# A nanobody interface with CzcD

The target is the cobalt-zinc-cadmium resistance protein CzcD from Luteococcus, or possibly one domain of it.

Target sequence: MTTELPLANQSGGCGCGHEHEIEVPTLVAGQIPHAVRHGAIIGALGQLPSGGRMDLVAPHVPTPLLDQIEQLFPGVYSTQVIDPTPQAYRIRFTKA

Starting nanobody, numbered sequentially rather than by an antibody scheme: EVQLVESGGGLVQAGGSLRLSCVASGILGMDSEMAWYRQPPGNERDWVATIRKKYKWYADSVKGRFTVSRDNAKNTLYLQMNSLEPEDTATYYCWDHDRKIWGQGTLVTVSS

All structures and binding outcomes here are computed predictions, not measurements.

## Contacts across the three CDRs

The first candidate changes the nanobody's Glu33 to Asp, Lys53 to Arg and His97 to Pro. In CDR1, Glu33 rests against the target's His60, Val61 and Tyr89, hydrogen bonding to Tyr89 and the Val61 backbone. Lys53 in CDR2 touches the target's Thr63 and pairs with Asp67, while His97 in CDR3 touches His60 and bonds to the backbone of Pro59 and Pro86. Placed in the parent sequence, the best design so far, the trio seems unfavorable to predicted binding. Arg53 keeps the salt bridge, but Asp33 reaches only Val61, and proline, which cannot donate hydrogen bonds, makes little contact. Either loss could be responsible.

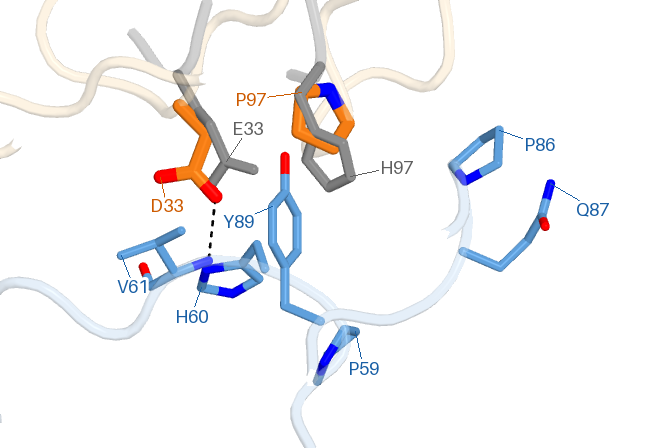
Glu33 to Asp and His97 to Pro near the target's Pro59, His60, Val61, Pro86 and Tyr89, with old side chains gray, new ones orange and target residues blue. Dashes in these pictures mark polar contacts in a single prediction; the description keeps to bonds found in a majority of the models.

The next candidate combines Lys54 to Asn, Trp57 to Phe and His97 to Leu. In CDR2, Lys54 only grazes the target, whereas Trp57 covers its Val61, Leu66 and Thr79 to Val81, hydrogen bonding to Thr79. The modelled interaction loses strength against the parent sequence. No reliable pose emerges. Phenylalanine and leucine both lack side-chain hydrogen-bonding groups, a plausible cost that cannot be assigned to either alone.

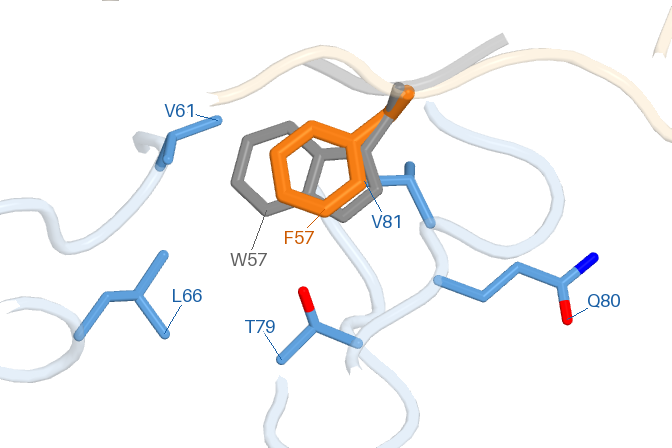
Trp57 to Phe beside the target's Val61, Leu66, Thr79, Gln80 and Val81.

Tyr55 to Val alters a CDR2 residue that lies along the target's helical Thr63, Leu66 and Asp67, bonding to the Asp67 side chain and the helix backbone. Against the parent sequence, predicted binding is about equivalent, and tyrosine stays. Valine gives up those bonds and touches the target's Val61 and Thr63, while the nanobody's Tyr37 and Trp57 find new contacts that may compensate.

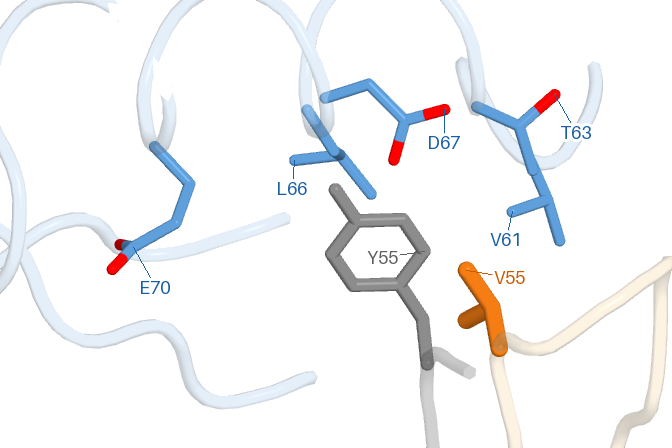
Tyr55 to Val with the target's Val61, Thr63, Leu66, Asp67 and Glu70.

Thr50 to Ser removes a methyl group from a CDR2 residue that presses against and hydrogen bonds to the target's Tyr89. Checked in silico, this looks like a downgrade. Serine scarcely reaches Tyr89, suggesting that the extra bulk helps fill the space beside the ring.

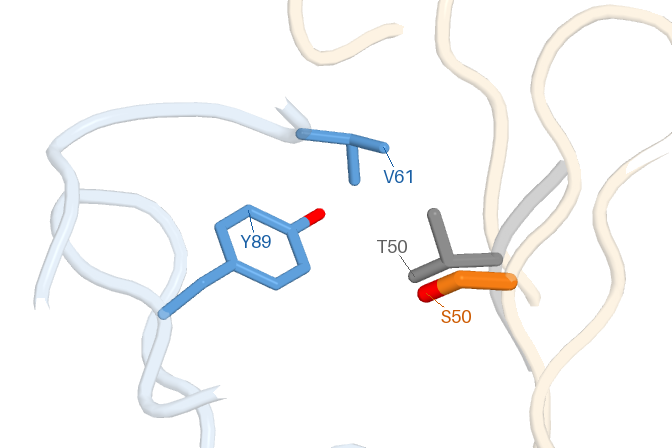
Thr50 to Ser near the target's Val61 and Tyr89.

## Position 33 and the target helix

Glu33 to Gln replaces the nanobody's acid beside the target's His60, Val61 and Tyr89 with an amide of equal length. The predicted result is an improvement, and Gln33 enters the parent sequence. Both hydrogen bonds persist, as does packing with His60 and Val61. A neutral group is probably cheaper to bury here, and an amide can donate hydrogen bonds as well as accept them.

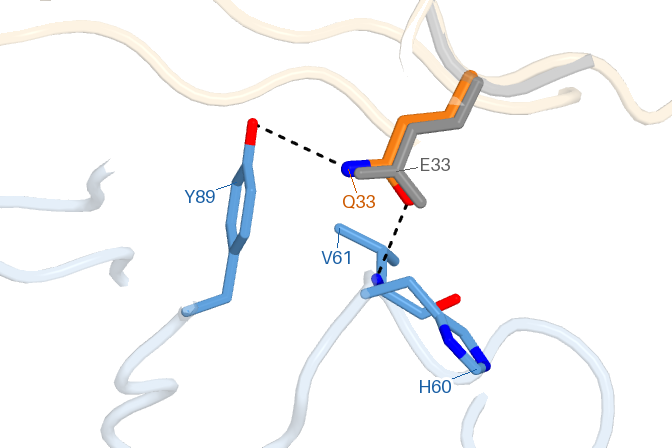
Glu33 to Gln against the target's His60, Val61 and Tyr89.

Tyr55 to Arg exchanges the nanobody's ring on the target helix for a flexible, positive side chain. Grafting it onto the parent sequence greatly loosens the predicted grip. Arginine forms a salt bridge with the target's Asp67 and retains Leu66, but loses Thr63. Since valine is tolerated and keeps Thr63, this spot may prefer an uncharged side chain that packs there.

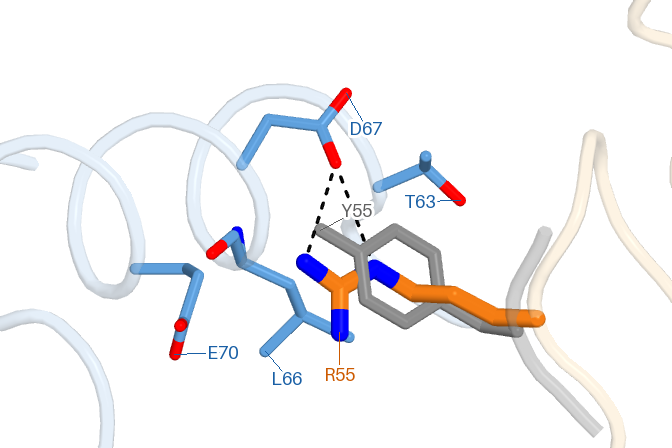
Tyr55 to Arg beside the target's Thr63, Leu66, Asp67 and Glu70.

Another candidate joins Gln33 to His, Tyr55 to Arg and Lys100 to Arg. The first two positions carry the contacts just described, while Lys100 in CDR3 merely brushes the target's Pro86. In the model, the combination seems highly unfavorable to binding. It yields no dependable pose. Arg55 is costly alone and may suffice to explain this, so little is learned about the other mutations.

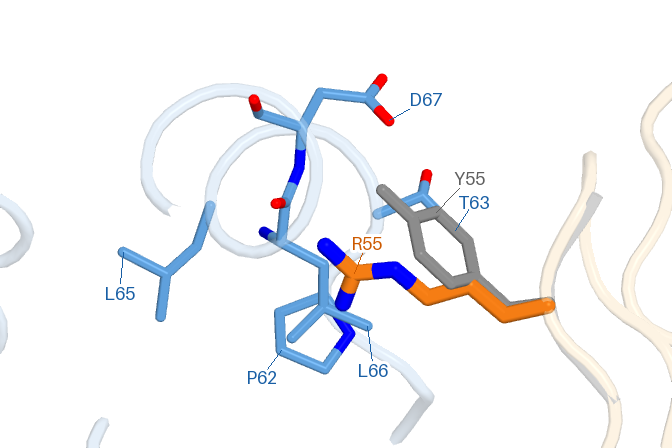
Tyr55 to Arg, overlaid on the earlier design's pose, with the target's Pro62, Thr63, Leu65, Leu66 and Asp67.

Lys53 to Asp reverses the charge of the nanobody residue that touches the target's Thr63 and forms a salt bridge with Asp67. The computed interaction gains strength over the parent sequence, and Asp53 is carried forward. The new acid sits close to the target's equally negative Asp67, so the contacts do not explain the gain.

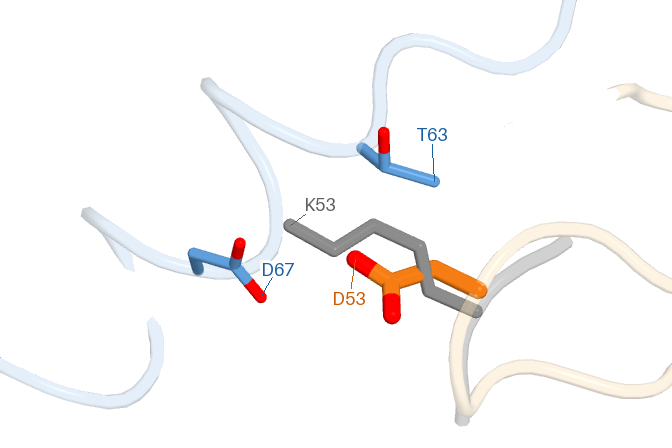
Lys53 to Asp near the target's Thr63 and Asp67.

## Around the target's His60, Val61 and Tyr89

Gln33 to Thr shortens the nanobody side chain that links the target's Val61 backbone to Tyr89. Relative to the parent sequence, predicted binding is much weaker. Threonine touches only Tyr89 and makes neither hydrogen bond, and the nanobody's Arg52 also loses its bond to Val61. A short, branched residue apparently cannot span this site.

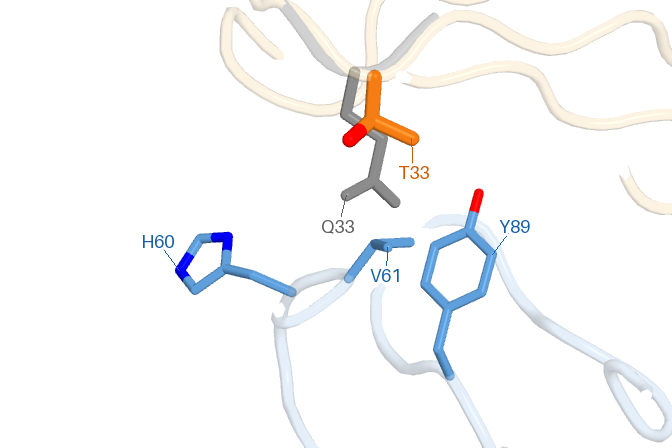
Gln33 to Thr with the target's His60, Val61 and Tyr89.

Gln33 to Asp puts a short acid at the same link. In silico, it looks like a downgrade. Aspartate keeps the bond to the target's Val61 backbone but loses His60 and the Tyr89 bond, while the nanobody's Thr50 and Arg52 shed hydrogen bonds too. Reduced reach and restored charge probably both contribute.

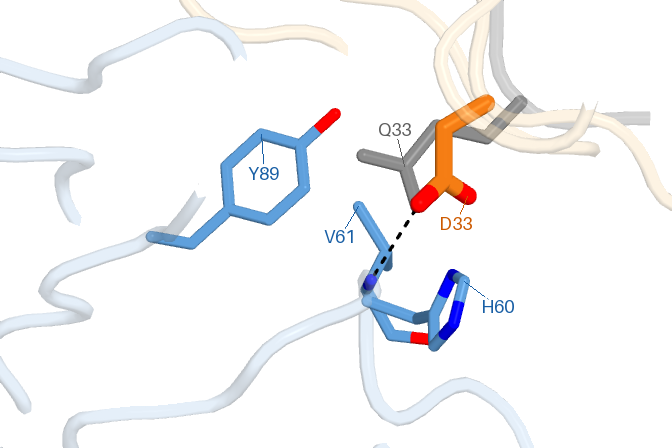
Gln33 to Asp with the target's His60, Val61 and Tyr89.

Thr50 to Ser, Asp53 to Asn and Trp95 to Tyr come together next. These nanobody residues respectively bond to the target's Tyr89, lie near Asp67 and, from CDR3, rest on Pro86. The predicted result is a major setback. Ser50 and Tyr95 preserve their positions' contacts here, and Asn53 bonds to the target's Thr63, but the nanobody's His97 shifts away from Pro59 and His60. That shift may matter, and Ser50 is already unfavorable alone, but the blame cannot be apportioned.

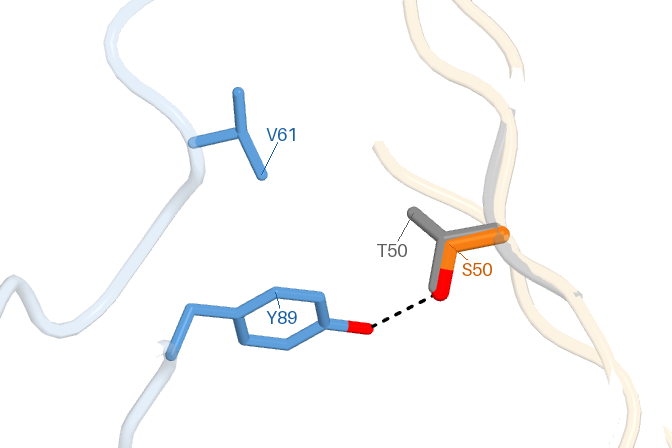
Thr50 to Ser beside the target's Val61 and Tyr89.

Gln33 to Tyr places an aromatic ring where the nanobody's amide meets the target's His60, Val61 and Tyr89. Grafting it onto the parent sequence loosens the modelled grip. Tyrosine holds His60 and Val61 but lacks the Tyr89 bond, and the nanobody's His97 loses both backbone bonds. The larger ring may push CDR3 out of position.

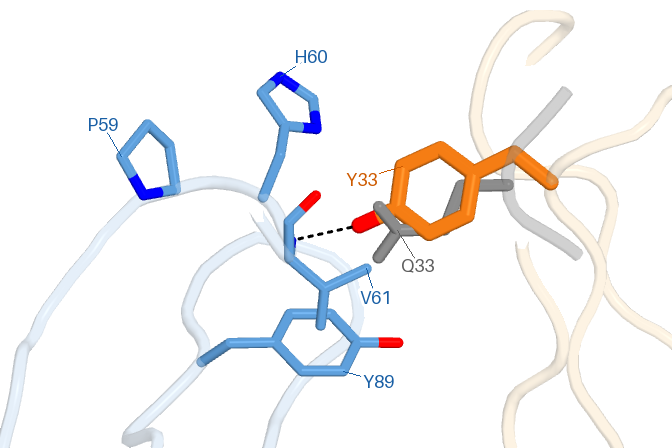
Gln33 to Tyr among the target's Pro59, His60, Val61 and Tyr89.

Ala35 to Trp enlarges a CDR1 residue that has only marginal contact with the target's Tyr89. In the parent sequence, it seems highly unfavorable to predicted binding. No convincing pose is found, probably because there is too little room for an indole ring.

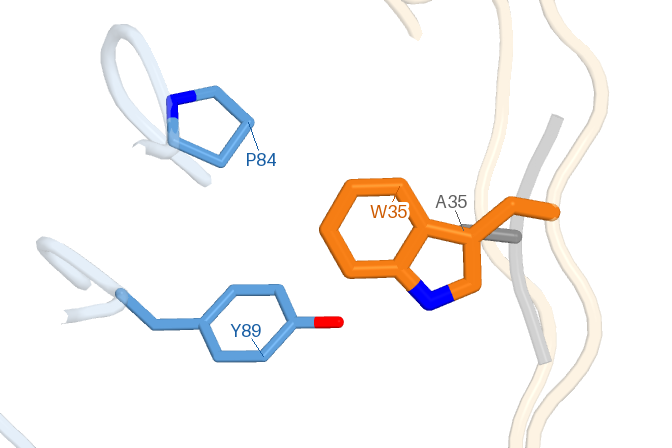
Ala35 to Trp near the target's Pro84 and Tyr89.

## CDR2 and CDR3 against the target's loops

The following candidate changes Arg52 to Trp, Trp95 to Tyr and His97 to Tyr. In CDR2, Arg52 bonds to the target's Val61 backbone and touches Thr63, while the two CDR3 residues engage Pro86 and, through His97, Pro59 and His60. The predicted interaction loses much of the parent sequence's strength. The complex has no trustworthy pose. Bulkier rings at 52 and 97 may disturb the backbone bonds, although no mutation is isolated.

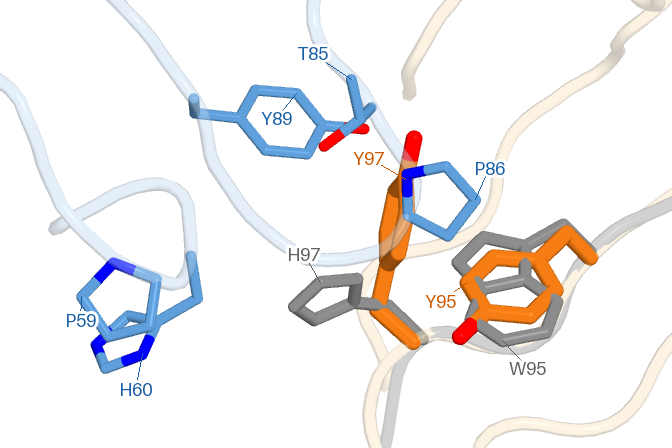
His97 to Tyr and Trp95 to Tyr, overlaid on the earlier design's pose, with the target's Pro59, His60, Thr85, Pro86 and Tyr89.

His97 to Phe, alone, removes the ring nitrogens from the nanobody residue that bridges the target's Pro59 and Pro86 backbones. Compared with the parent sequence, computed binding is far weaker. Phenylalanine lies against the target's Pro86 and Tyr89 without hydrogen bonding. Packing apparently cannot replace histidine's polar bridge, consistent with the losing combinations containing proline, leucine or tyrosine here.

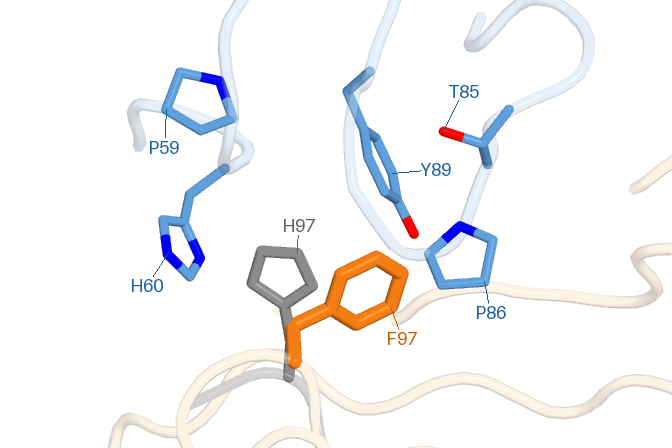
His97 to Phe with the target's Pro59, His60, Thr85, Pro86 and Tyr89.

Arg52 to Lys retains the nanobody's positive charge beside the target's Val61 and Thr63. Checked in silico, it looks like an upgrade, and Lys52 joins the parent sequence. Lysine makes the same contacts, while the target's Pro86 gains contact with the nanobody's His97 and loses Tyr37. The slimmer side chain may fit more easily, but the contacts offer no clear explanation.

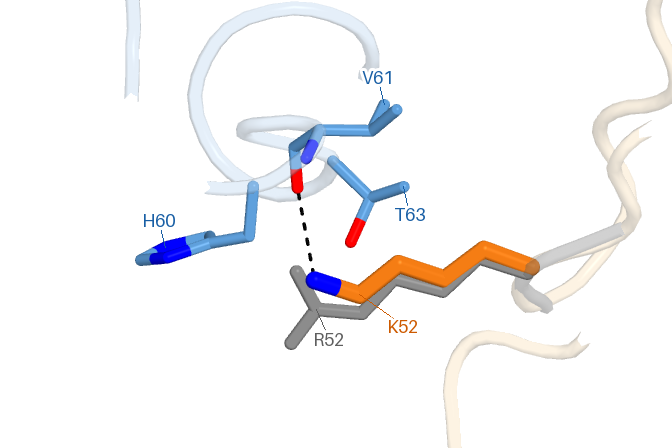
Arg52 to Lys beside the target's His60, Val61 and Thr63.

## CDR2 along the helix and strands

Lys54 to Arg alters a nanobody residue that only skims the target's Asp67. The prediction is an essentially neutral change, so lysine remains. Arginine gains a salt bridge with that aspartate, but an ion pair at the edge of an interface may barely repay the water it displaces.

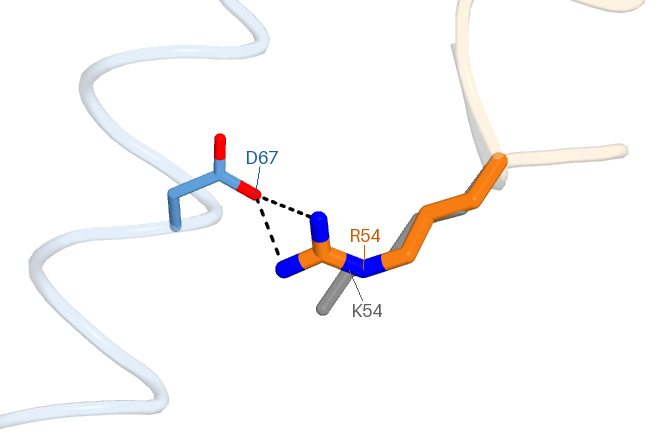
Lys54 to Arg near the target's Asp67.

Asp53 to Gln lengthens and neutralizes a nanobody residue that, in the current parent sequence, touches and hydrogen bonds to the target's Thr63. The substitution leaves the predicted grip about unchanged, and aspartate stays. Glutamine makes the same contacts, suggesting that negative charge is not itself required.

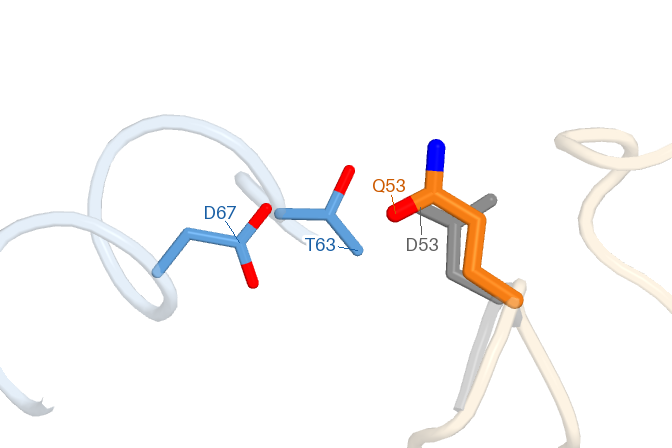
Asp53 to Gln with the target's Thr63 and Asp67.

Met30 to Asp, Thr50 to Ile and Trp57 to Tyr form the next candidate. Met30 in CDR1 has no stable target contact, Thr50 bonds to the target's Tyr89, and Trp57 bonds to Thr79 while covering Val61, Leu66, Gln80 and Val81. Together, the mutations seem favorable to predicted binding, and all are kept. Asp30 likewise makes no lasting contact. Ile50 trades the hydrogen bond for packing against the target's Pro84 and Tyr89, while Tyr57 keeps the Thr79 bond and settles along that strand. Fuller nonpolar packing at 50 would agree with serine's poor showing, but no single mutation can be credited.

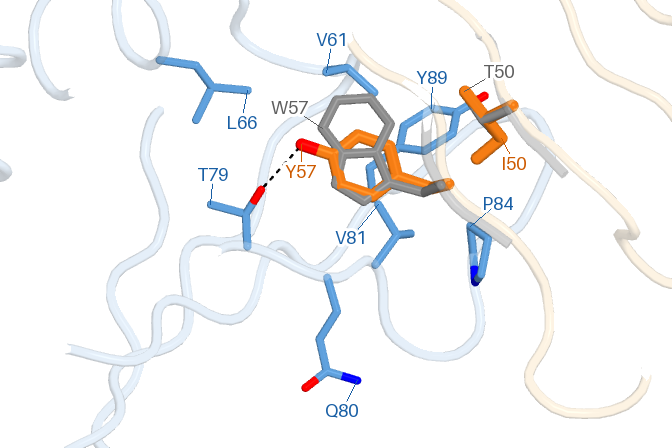
Trp57 to Tyr and Thr50 to Ile with the target's Val61, Leu66, Thr79, Gln80, Val81, Pro84 and Tyr89.

## What the target surface favors

The best design carries Asp30, Gln33, Ile50, Lys52, Asp53 and Tyr57. Its interface is modelled with confidence, and its predicted binding is far better than that of the starting nanobody.

Final sequence: EVQLVESGGGLVQAGGSLRLSCVASGILGDDSQMAWYRQPPGNERDWVAIIKDKYKYYADSVKGRFTVSRDNAKNTLYLQMNSLEPEDTATYYCWDHDRKIWGQGTLVTVSS

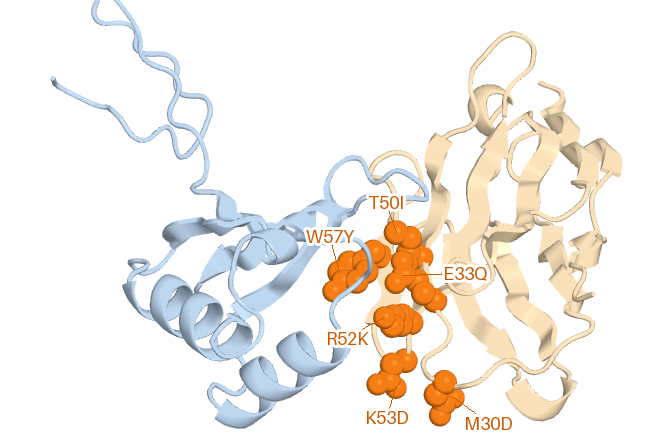
The whole final complex, with the target pale blue, the nanobody pale orange and side chains that differ from the start as orange spheres.

The predictions favor well-sized hydrogen-bonding residues against the target's Pro59 to Val61 loop and Tyr89: glutamine at nanobody position 33, lysine at 52 and histidine at 97. Position 50 appears to need more bulk than serine, and the best design pairs isoleucine there with a ring at 57 that bonds to the target's Thr79. The nanobody's Tyr37, Trp95 and Trp102 surround the target's Pro86, and Trp47 meets Pro84, though none is tested alone.

Along the target helix, the models accept tyrosine or valine at nanobody position 55 and aspartate or glutamine at 53, and salt bridges to the target's Asp67 bring no evident benefit. They disfavor arginine at 55, tryptophan at 35, phenylalanine at 97, and short, acidic or bulky side chains at 33.